Side-chain replacements in a nanobody modelled against a Rubinisphaera DUF3221 protein

The target was a DUF3221 domain-containing protein from Rubinisphaera, or possibly one domain of it.

Target sequence: MYLVLACGLLVLAGCGGSGDVTRGDVVGTVTFNGEPVEEGFIQFIPVPGVEGAPVKLWIRDGKFDSTRDEIDNRGIPVGMNRVEIIGRKATGKQIKVMGEVEDEVIQFIPARYNEESELQLDVPAKQITHDFELTE

The site comprised a strand surface bearing target Phe41, Lys56, Trp58, Ile86 and Arg88, together with the strands and loops from Ile95 to Glu115 and the more distant Glu136. The binder was a 119-residue nanobody.

Starting sequence: QVKLQESGGGLVQPGGSLRLSCASSVPIINIDYEGWYRQAPGKQRELVAGIRYDGSTRYADSVKGRFTISRDDAKNTVFLQMNSLTTEDTAVYYCNALRGGRPSTEEYWGQGTQVTVSS

Here is the predicted structure of the unmutated complex.
């Protein structure tokens, strides 16, 4: 008569993983010196300790919407996110890119809203509205 | 200050594959174009593949159907998947980026990674 004792590993069921990041949504507007930013990008970057990857959204006609963006519609990681904002505008000149002539486009939003940004938004597990009013 | 660093080069047999990576030292939200160029000994640097801010791509005729460029914004990294390699793909591969700077367009180059296709 043989007794077989199976030592089972205690597997703790964890909440979350890279595919299980809790997400909310942010919808809003962007103005610069009171004028809508016609074209640009807004990026939400989870701060250290918040799970998730950065999310980049279009700004079009002064608006962004994480629920239906062409780049990324998965939503924004819940928690504190650093926010970076750029505006794109044509200079009126043409440049050559990959052997083709294109309109030159530059970034016009001050560095304190992108490369040096200290903007933050605490994103809850729901849809919120948040407007950004940027100045020179 | 943006720095681009290539990796993934090396020695491979004809018919083999390599995946090149180009990582940015800092996140760059305002990239208009990223691309791969290559330079074989005694030849001019030439475009291999490019990807634009809107995700559209362009390829040199010599690599169409064999190479695929892609971007992972979460990793700040652009990839070049190179399949069905031949000895004529032997070159130093350079990553390149253009961004709409303030006040003008800025261009950045990596240091290059060697790809050698040989029996």
């Amino acid at each position: 008569m043989y007794l077989v004792l199976a030592c089972g590993l205690l597997v703790l069921a964890g909440c979350g993983g890279s595919g299980d990041v809790t997400r909310g949504d942010v919808v809003g507007t962007v103005t610069f010196n009171g004028e809508p930013v016609e074209e640009g990008f807004i990026q939400f970057i989870p701060v250290p300790g918040v799970e998730g990857a950065p999310v980049k959204l279009w700004i079009r006609d002064g608006k962004f919407d994480s629920t239906r963006d062409e780049i990324d519609n998965r939503g924004i990681p819940v928690g504190m996110n650093r926010v970076e904002i750029i505006g794109r505008k044509a200079t009126g000149k043409q440049i050559k890119v990959m052997g083709e002539v294109e309109d030159e486009v530059i970034q016009f939003i001050p560095a304190r809203y992108n490369e040096e940004s200290e903007l933050q938004l605490d994103v809850p597990a729901k849809q919120i509205t948040h407007d950004f009013e940027l100045t020179e | 200050q943006v720095k681009l660093q290539e990796s993934g080069g090396g020695l491979v047999q004809p018919g083999g594959s390599l995946r090149l990576s180009c990582a940015s030292s800092v996140p760059i939200i305002n990239i208009d174009y990223e691309g791969w160029y290559r330079q074989a000994p005694g030849k001019q640097r030439e475009l291999v593949a490019g990807i634009r801010y809107d995700g559209s791509t362009r390829y040199a005729d010599s690599v169409k159907g064999r190479f695929t460029i892609s971007r992972d914004d979460a990793k700040n990294t652009v990839f070049l998947q190179m399949n069905s390699l031949t000895t004529e793909d032997t070159a130093v591969y350079y990553c390149n980026a253009l961004r709409g700077g303030r006040p003008s367009t800025e261009e950045y180059w990596g240091q290059g990674t060697q790809v050698t296709v040989s029996s």

All structures and effects on binding are estimates from a prediction model, and none was measured. Residues are numbered sequentially along each chain, not by an antibody scheme. Each mutant was built on and compared with the baseline, the best design up to that point. Replacements always refer to the binder, and their contact partners belong to the target.

(1) The combination of G50L and Y53D in CDR2 with T105I in CDR3 was predicted to be severely damaging. In the baseline, binder Gly50 grazed target Met98, Tyr53 lay against Trp58 and Arg88, and Thr105 hydrogen-bonded to Glu104. The mutant could not be placed reliably, so its contacts offered no explanation.

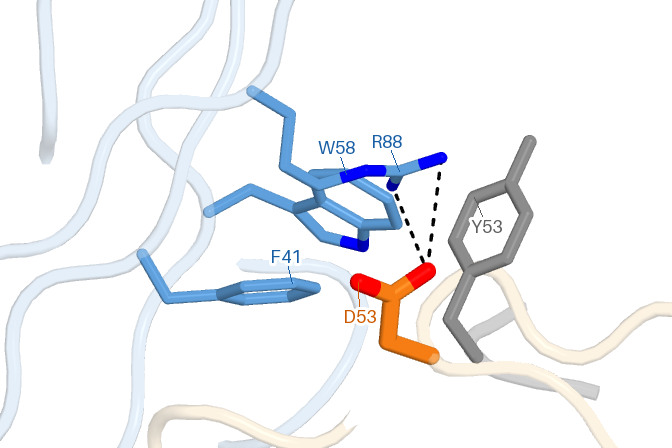
Position of Y53D near target Phe41, Trp58 and Arg88, with the old side chain gray, the new orange and target residues blue. The close-ups each come from a single predicted structure, whose polar contacts are dashed; the description keeps to bonds found in a majority of the models.

(2) P103T with T105V, both in CDR3, ranked higher. Binder residue 103 remained at the margin of target Ile106. Val105 exchanged the threonine's hydrogen bond to target Glu104 for packing against Glu104 and Ile95, suggesting that a small nonpolar group suited this edge, although the replacements were not tested separately. This mutant became the baseline.

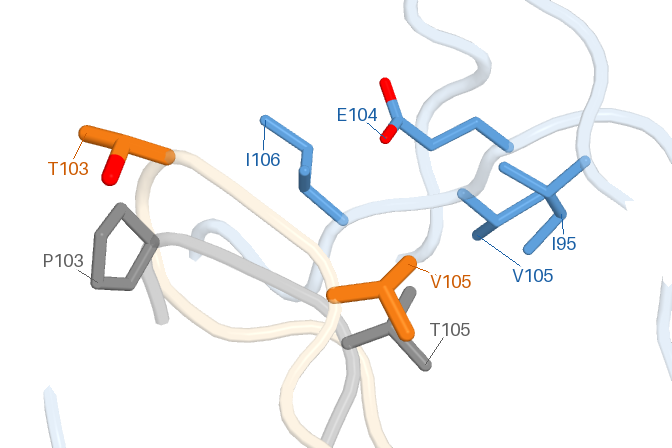
T105V and P103T beside target Ile95, Glu104, Val105 and Ile106.

(3) Y53W in CDR2 with G100A in CDR3 was predicted to impair binding. Binder Ala100 packed against target Ile106 and Gln107, which glycine had only skirted. Trp53 retained the tyrosine's contacts with target Phe41 and Trp58 but lost Arg88, possibly because the larger ring fitted differently.

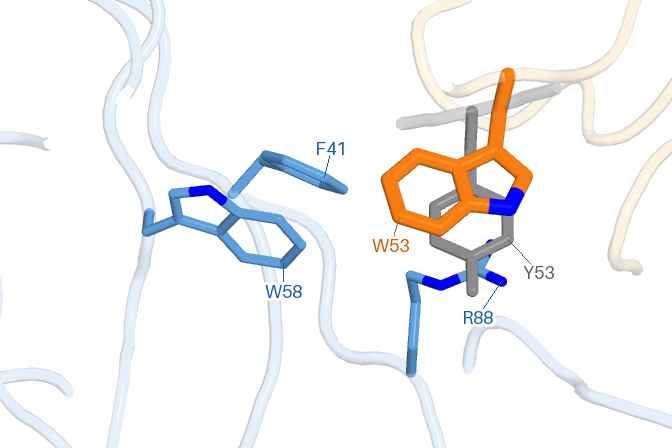
Y53W with target Phe41, Trp58 and Arg88.

(4) A far lower rank resulted from Y53M in CDR2 with T103S and S104L in CDR3. Both CDR3 positions stayed peripheral to target Ile106. Binder Met53 kept Phe41 and Arg88, reached Ile86 and made a backbone hydrogen bond to Lys56, but it left Trp58. A flexible chain may have been a poor substitute for a ring on this aromatic surface.

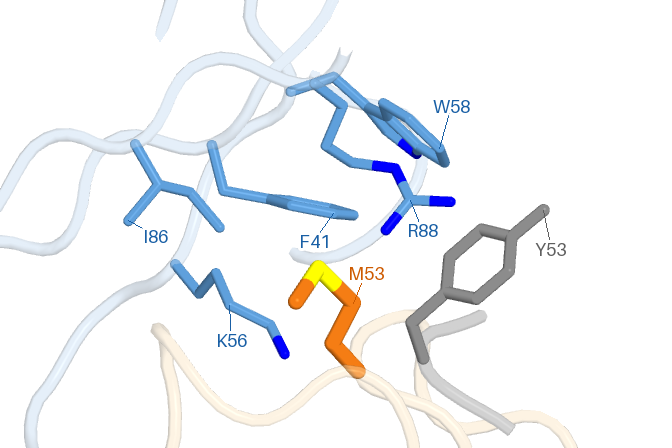
Y53M among target Phe41, Lys56, Trp58, Ile86 and Arg88.

(5) R58V in CDR2 with R102V in CDR3 ranked lower. Binder Val58 packed on target Met98 but gave up a hydrogen bond to its backbone and a salt bridge to Glu100. Binder Arg102 had packed on target Phe108, bonded to its backbone and paired with Glu136. The short, uncharged valine merely brushed Ile106 and Gln107.

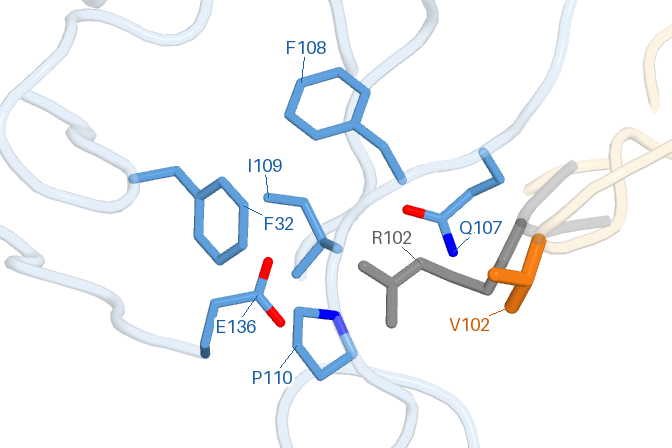
R102V with target Phe32, Gln107 to Pro110, and Glu136.

(6) I29D and N30F in CDR1, with R58K in CDR2, were predicted to be damaging. Binder Lys58 largely preserved the arginine's interactions, and Phe30 traded a hydrogen bond to target Glu115 for packing on Glu84, Ile86, Asn114 and Glu115. Asp29 kept Lys56 but lost the isoleucine's contacts with Phe41, Gln43 and Ile86. It also brought a negative charge close to target Glu84, a plausible liability.

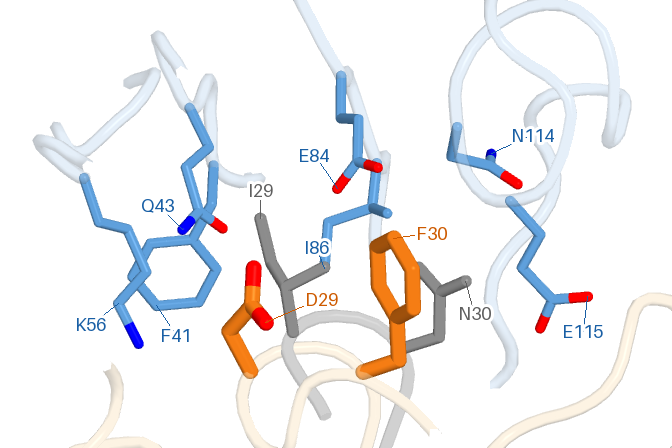
I29D and N30F near target Phe41, Lys56, Glu84, Ile86 and Glu115.

(7) R58N in CDR2, with R99Y and G100M in CDR3, was predicted to improve binding. Binder Met100 packed against target Val105, Ile106 and Gln107, where glycine had offered no side chain. Tyr99 replaced a salt bridge to target Glu115 with a hydrogen bond and packing. Asn58 rested on Met98 without the salt bridge to Glu100, so that pairing appeared dispensable. The added packing may have driven the gain, and all three replacements entered the baseline.

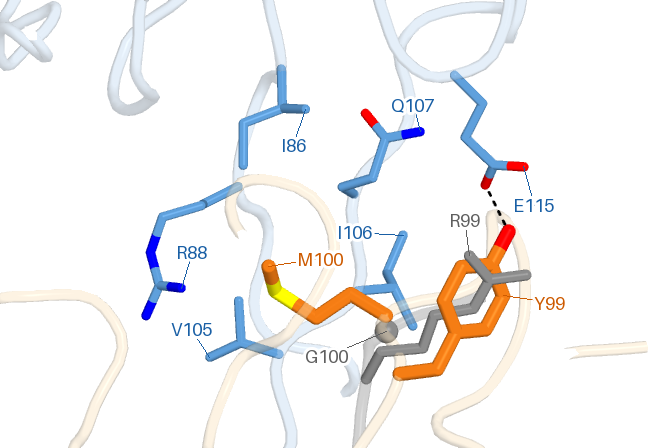
G100M and R99Y with target Arg88, Val105, Ile106, Gln107 and Glu115.

(8) The CDR1 pair I28S and N30F was predicted to be advantageous. Binder Ser28 hydrogen-bonded to target Lys56, whereas isoleucine had lacked a stable partner. Phe30 gave up hydrogen bonds to Asn114 and Glu115 but still lay against both and added the hydrophobic Ile86. Its presence here suggested that N30F was not the main problem in mutant 6. Both replacements were carried into the baseline.

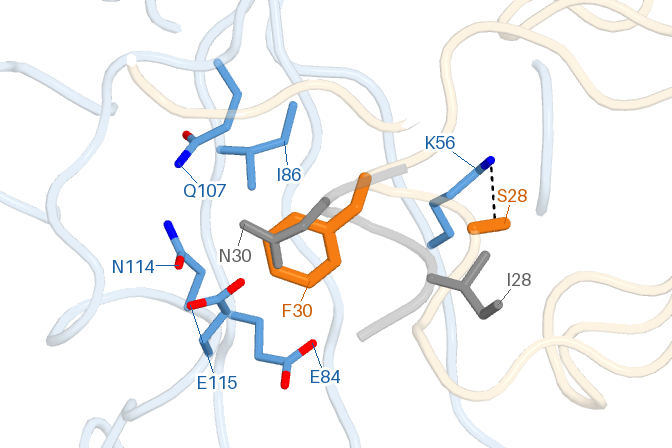
N30F and I28S near target Lys56, Ile86, Asn114 and Glu115.

(9) G50F in CDR2 with R102S in CDR3 ranked much lower. The pose shifted, with binder Phe50 lying against target Met98 and Glu100. Ser102 found hydrogen bonds to Gln107, Asn114 and the backbone of Ile109 and Glu115, but the arginine's links to Phe108 and Glu136 disappeared. Binder Met100 also lost its packing. Either the added bulk or the missing arginine could have displaced the nanobody.

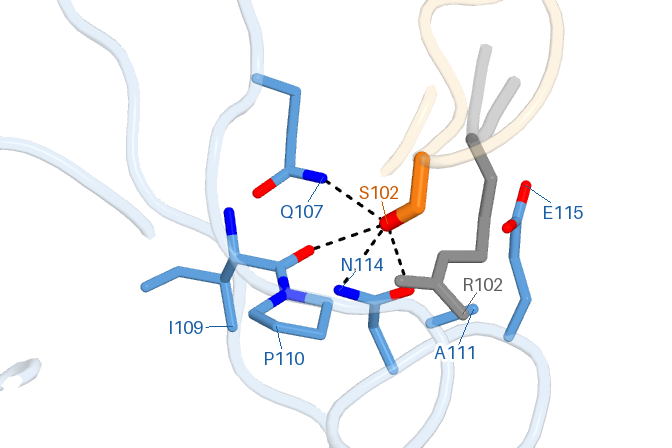
R102S, with the old binder laid onto the new pose, near target Gln107, Ile109, Asn114 and Glu115.

(10) Binding was predicted to be impaired by D32H in CDR1 with S104P in CDR3. Binder His32 hydrogen-bonded to target Arg88 and Glu102 in place of the aspartate's salt bridge to Arg88, probably a weaker match for that positive charge. Pro104 gained contact with target Glu104 while binder Val105 lost it.

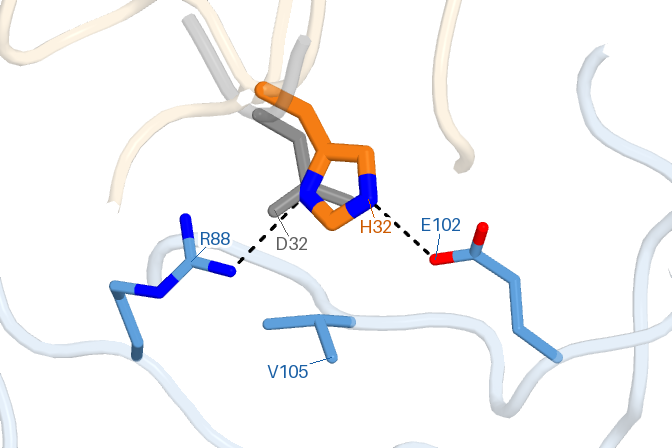
D32H with target Arg88, Glu102 and Val105.

(11) Y53D in CDR2 with R102A in CDR3 was predicted to be strongly damaging. Binder Asp53 formed a salt bridge with target Arg88 and a backbone hydrogen bond to Lys56, but no longer covered Trp58. Ala102 lost the arginine's hold on Phe108, Ile109, Pro110 and Glu136. The new charge pair apparently could not offset these losses.

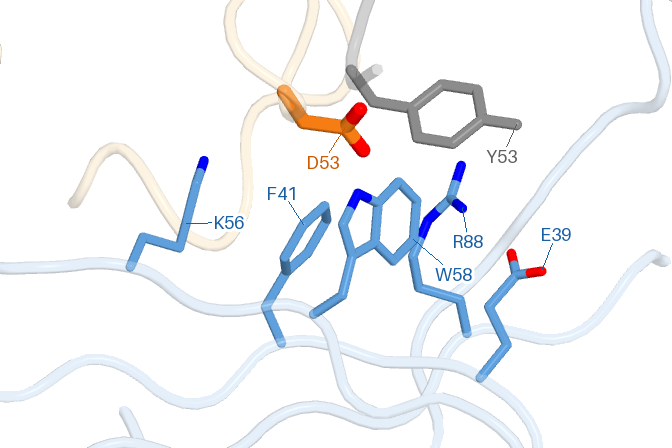
Y53D with target Glu39, Phe41, Lys56, Trp58 and Arg88.

(12) The CDR2 replacements G50Y and Y53R ranked far below the baseline. Binder Tyr50 packed on target Met98, while Arg53 lost Trp58 and placed its positive charge beside Arg88. Binder Ile29 also left Phe41 and Gln43. Repulsion at position 53 and bulk at position 50 were both possible causes.

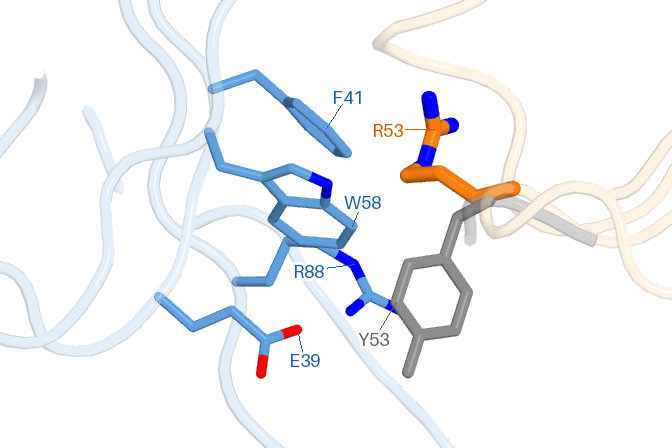
Y53R with target Glu39, Phe41, Trp58 and Arg88.

(13) I29V with D32N, both in CDR1, ranked lower. Binder Val29 touched the same target residues as isoleucine, while Asn32 reduced the salt bridge with Arg88 to a hydrogen bond. As in mutant 10, this was consistent with a need for negative charge at position 32, although the hydrogen bond from binder Ser28 to Lys56 was also lost.

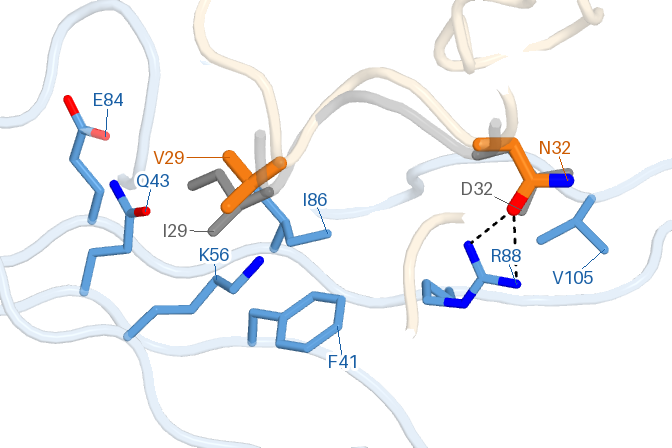
I29V and D32N near target Phe41, Gln43, Lys56, Ile86 and Arg88.

(14) I29V in CDR1, with M100V and V105D in CDR3, was predicted to impair binding severely. Binder Val29 again kept its partners. The shorter Val100 retained target Val105 and Ile106 and touched Gln107, but no longer reached Arg88. Binder Asp105 replaced packing on target Glu104 with a close approach of like charges, a likely contributor to the decline.

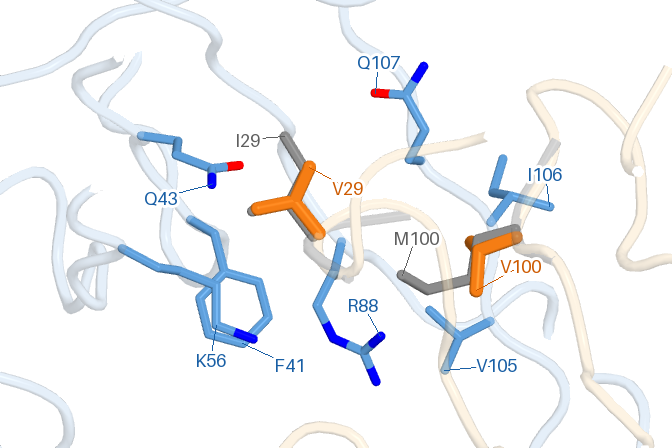
I29V and M100V near target Phe41, Lys56, Arg88, Val105 and Ile106.

(15) A lower rank followed I51V with Y53W in CDR2. Binder residue 51 had no consistent target partner in either form. Trp53 kept target Phe41, Trp58 and Arg88 and added Glu39, so lost contacts did not explain the result. Together with mutant 3, it suggested a preference for tyrosine over the larger ring.

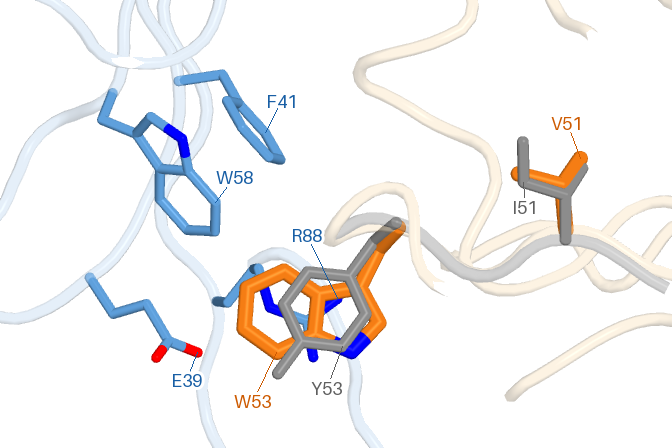
Y53W and I51V with target Glu39, Phe41, Trp58 and Arg88.

(16) I29D in CDR1 with R102N in CDR3 ranked much lower. Binder Asp29 formed a salt bridge with target Lys56 at the expense of packing on Phe41, Gln43 and Ile86. Asn102 bonded to the Gln107 backbone but lost the contacts from Phe108 to Pro110 and with Glu136. Short polar groups seemed unable to stand in for either longer-reaching or nonpolar side chains here.

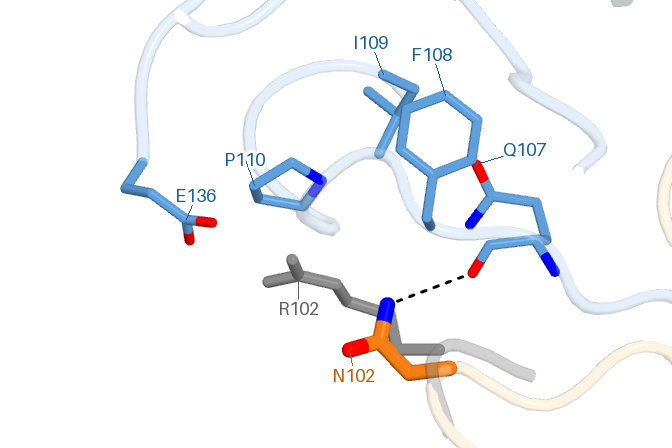
R102N with target Gln107, Phe108, Ile109, Pro110 and Glu136.

(17) I29Y in CDR1 with L98A in CDR3 was predicted to be damaging. Binder Tyr29 kept target Phe41, Gln43 and Ile86, reached Asn114 and hydrogen-bonded to Glu84, but both it and binder Ser28 lost Lys56. Ala98 gave up the leucine's marginal contact with target Ile95 and Val97. Either loss may have outweighed the new contacts.

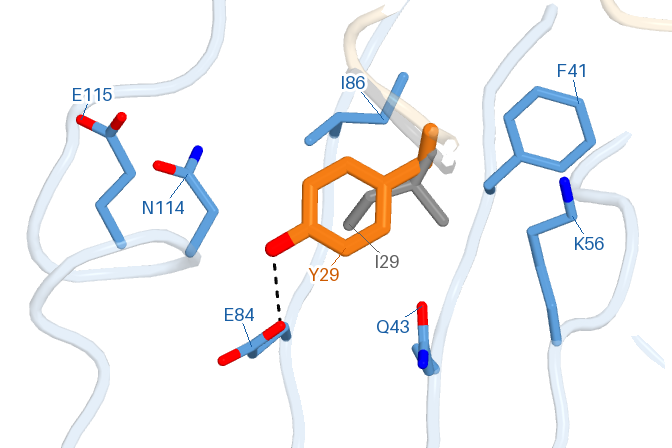
I29Y among target Phe41, Gln43, Lys56, Glu84, Ile86 and Asn114.

(18) Severe impairment of binding was predicted for I29K in CDR1 with R102W in CDR3. No dependable binding geometry emerged, so the cause remained uncertain. The replacements put a positive charge where binder Ile29 had met target Phe41, Ile86 and Lys56, and removed the charge that had paired with Glu136.

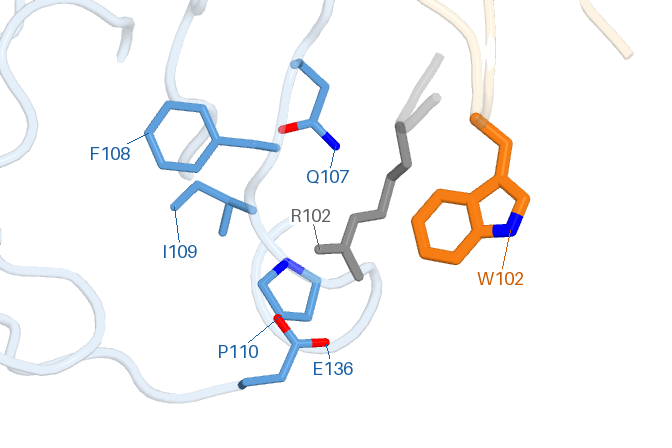
R102W, with the mutant laid onto the earlier design's pose, near target Gln107 to Pro110 and Glu136.

Mutant 8 was the best design overall. It carried I28S, N30F, R58N, R99Y, G100M, P103T and T105V, ranked far higher than the starting nanobody and had a confidently predicted interface.

Final sequence: QVKLQESGGGLVQPGGSLRLSCASSVPSIFIDYEGWYRQAPGKQRELVAGIRYDGSTNYADSVKGRFTISRDDAKNTVFLQMNSLTTEDTAVYYCNALYMGRTSVEEYWGQGTQVTVSS

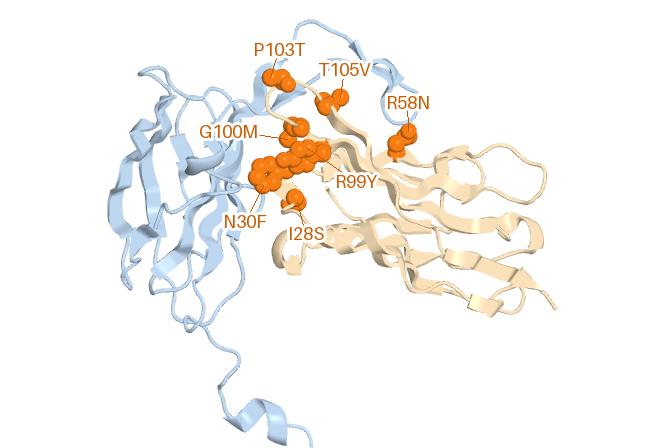
The final complex, with the target pale blue, the binder pale orange and side chains that differ from the start as orange spheres.

Because replacements were always combined, the preferences at individual positions remained inferences. The predictions favored keeping binder Ile29 against target Phe41 and Ile86, Tyr53 against Phe41, Trp58 and Arg88, and the acidic Asp32 paired with Arg88. They also favored the long, basic Arg102, which reached the Phe108 backbone and Glu136 beside a backbone hydrogen bond between binder Gly101 and target Gln107. Around this core, they favored a small polar Ser28 toward target Lys56, aromatic Phe30 and Tyr99 near Glu115, a long nonpolar Met100 across target Val105 and Ile106, and a small nonpolar residue at binder position 105. They disfavored bulk in place of binder Gly50, charge at position 29, and like charges facing target Arg88 or Glu104. Every mutant that replaced binder Ile29, Asp32, Tyr53 or Arg102 ranked lower, even when it gained a hydrogen bond or salt bridge.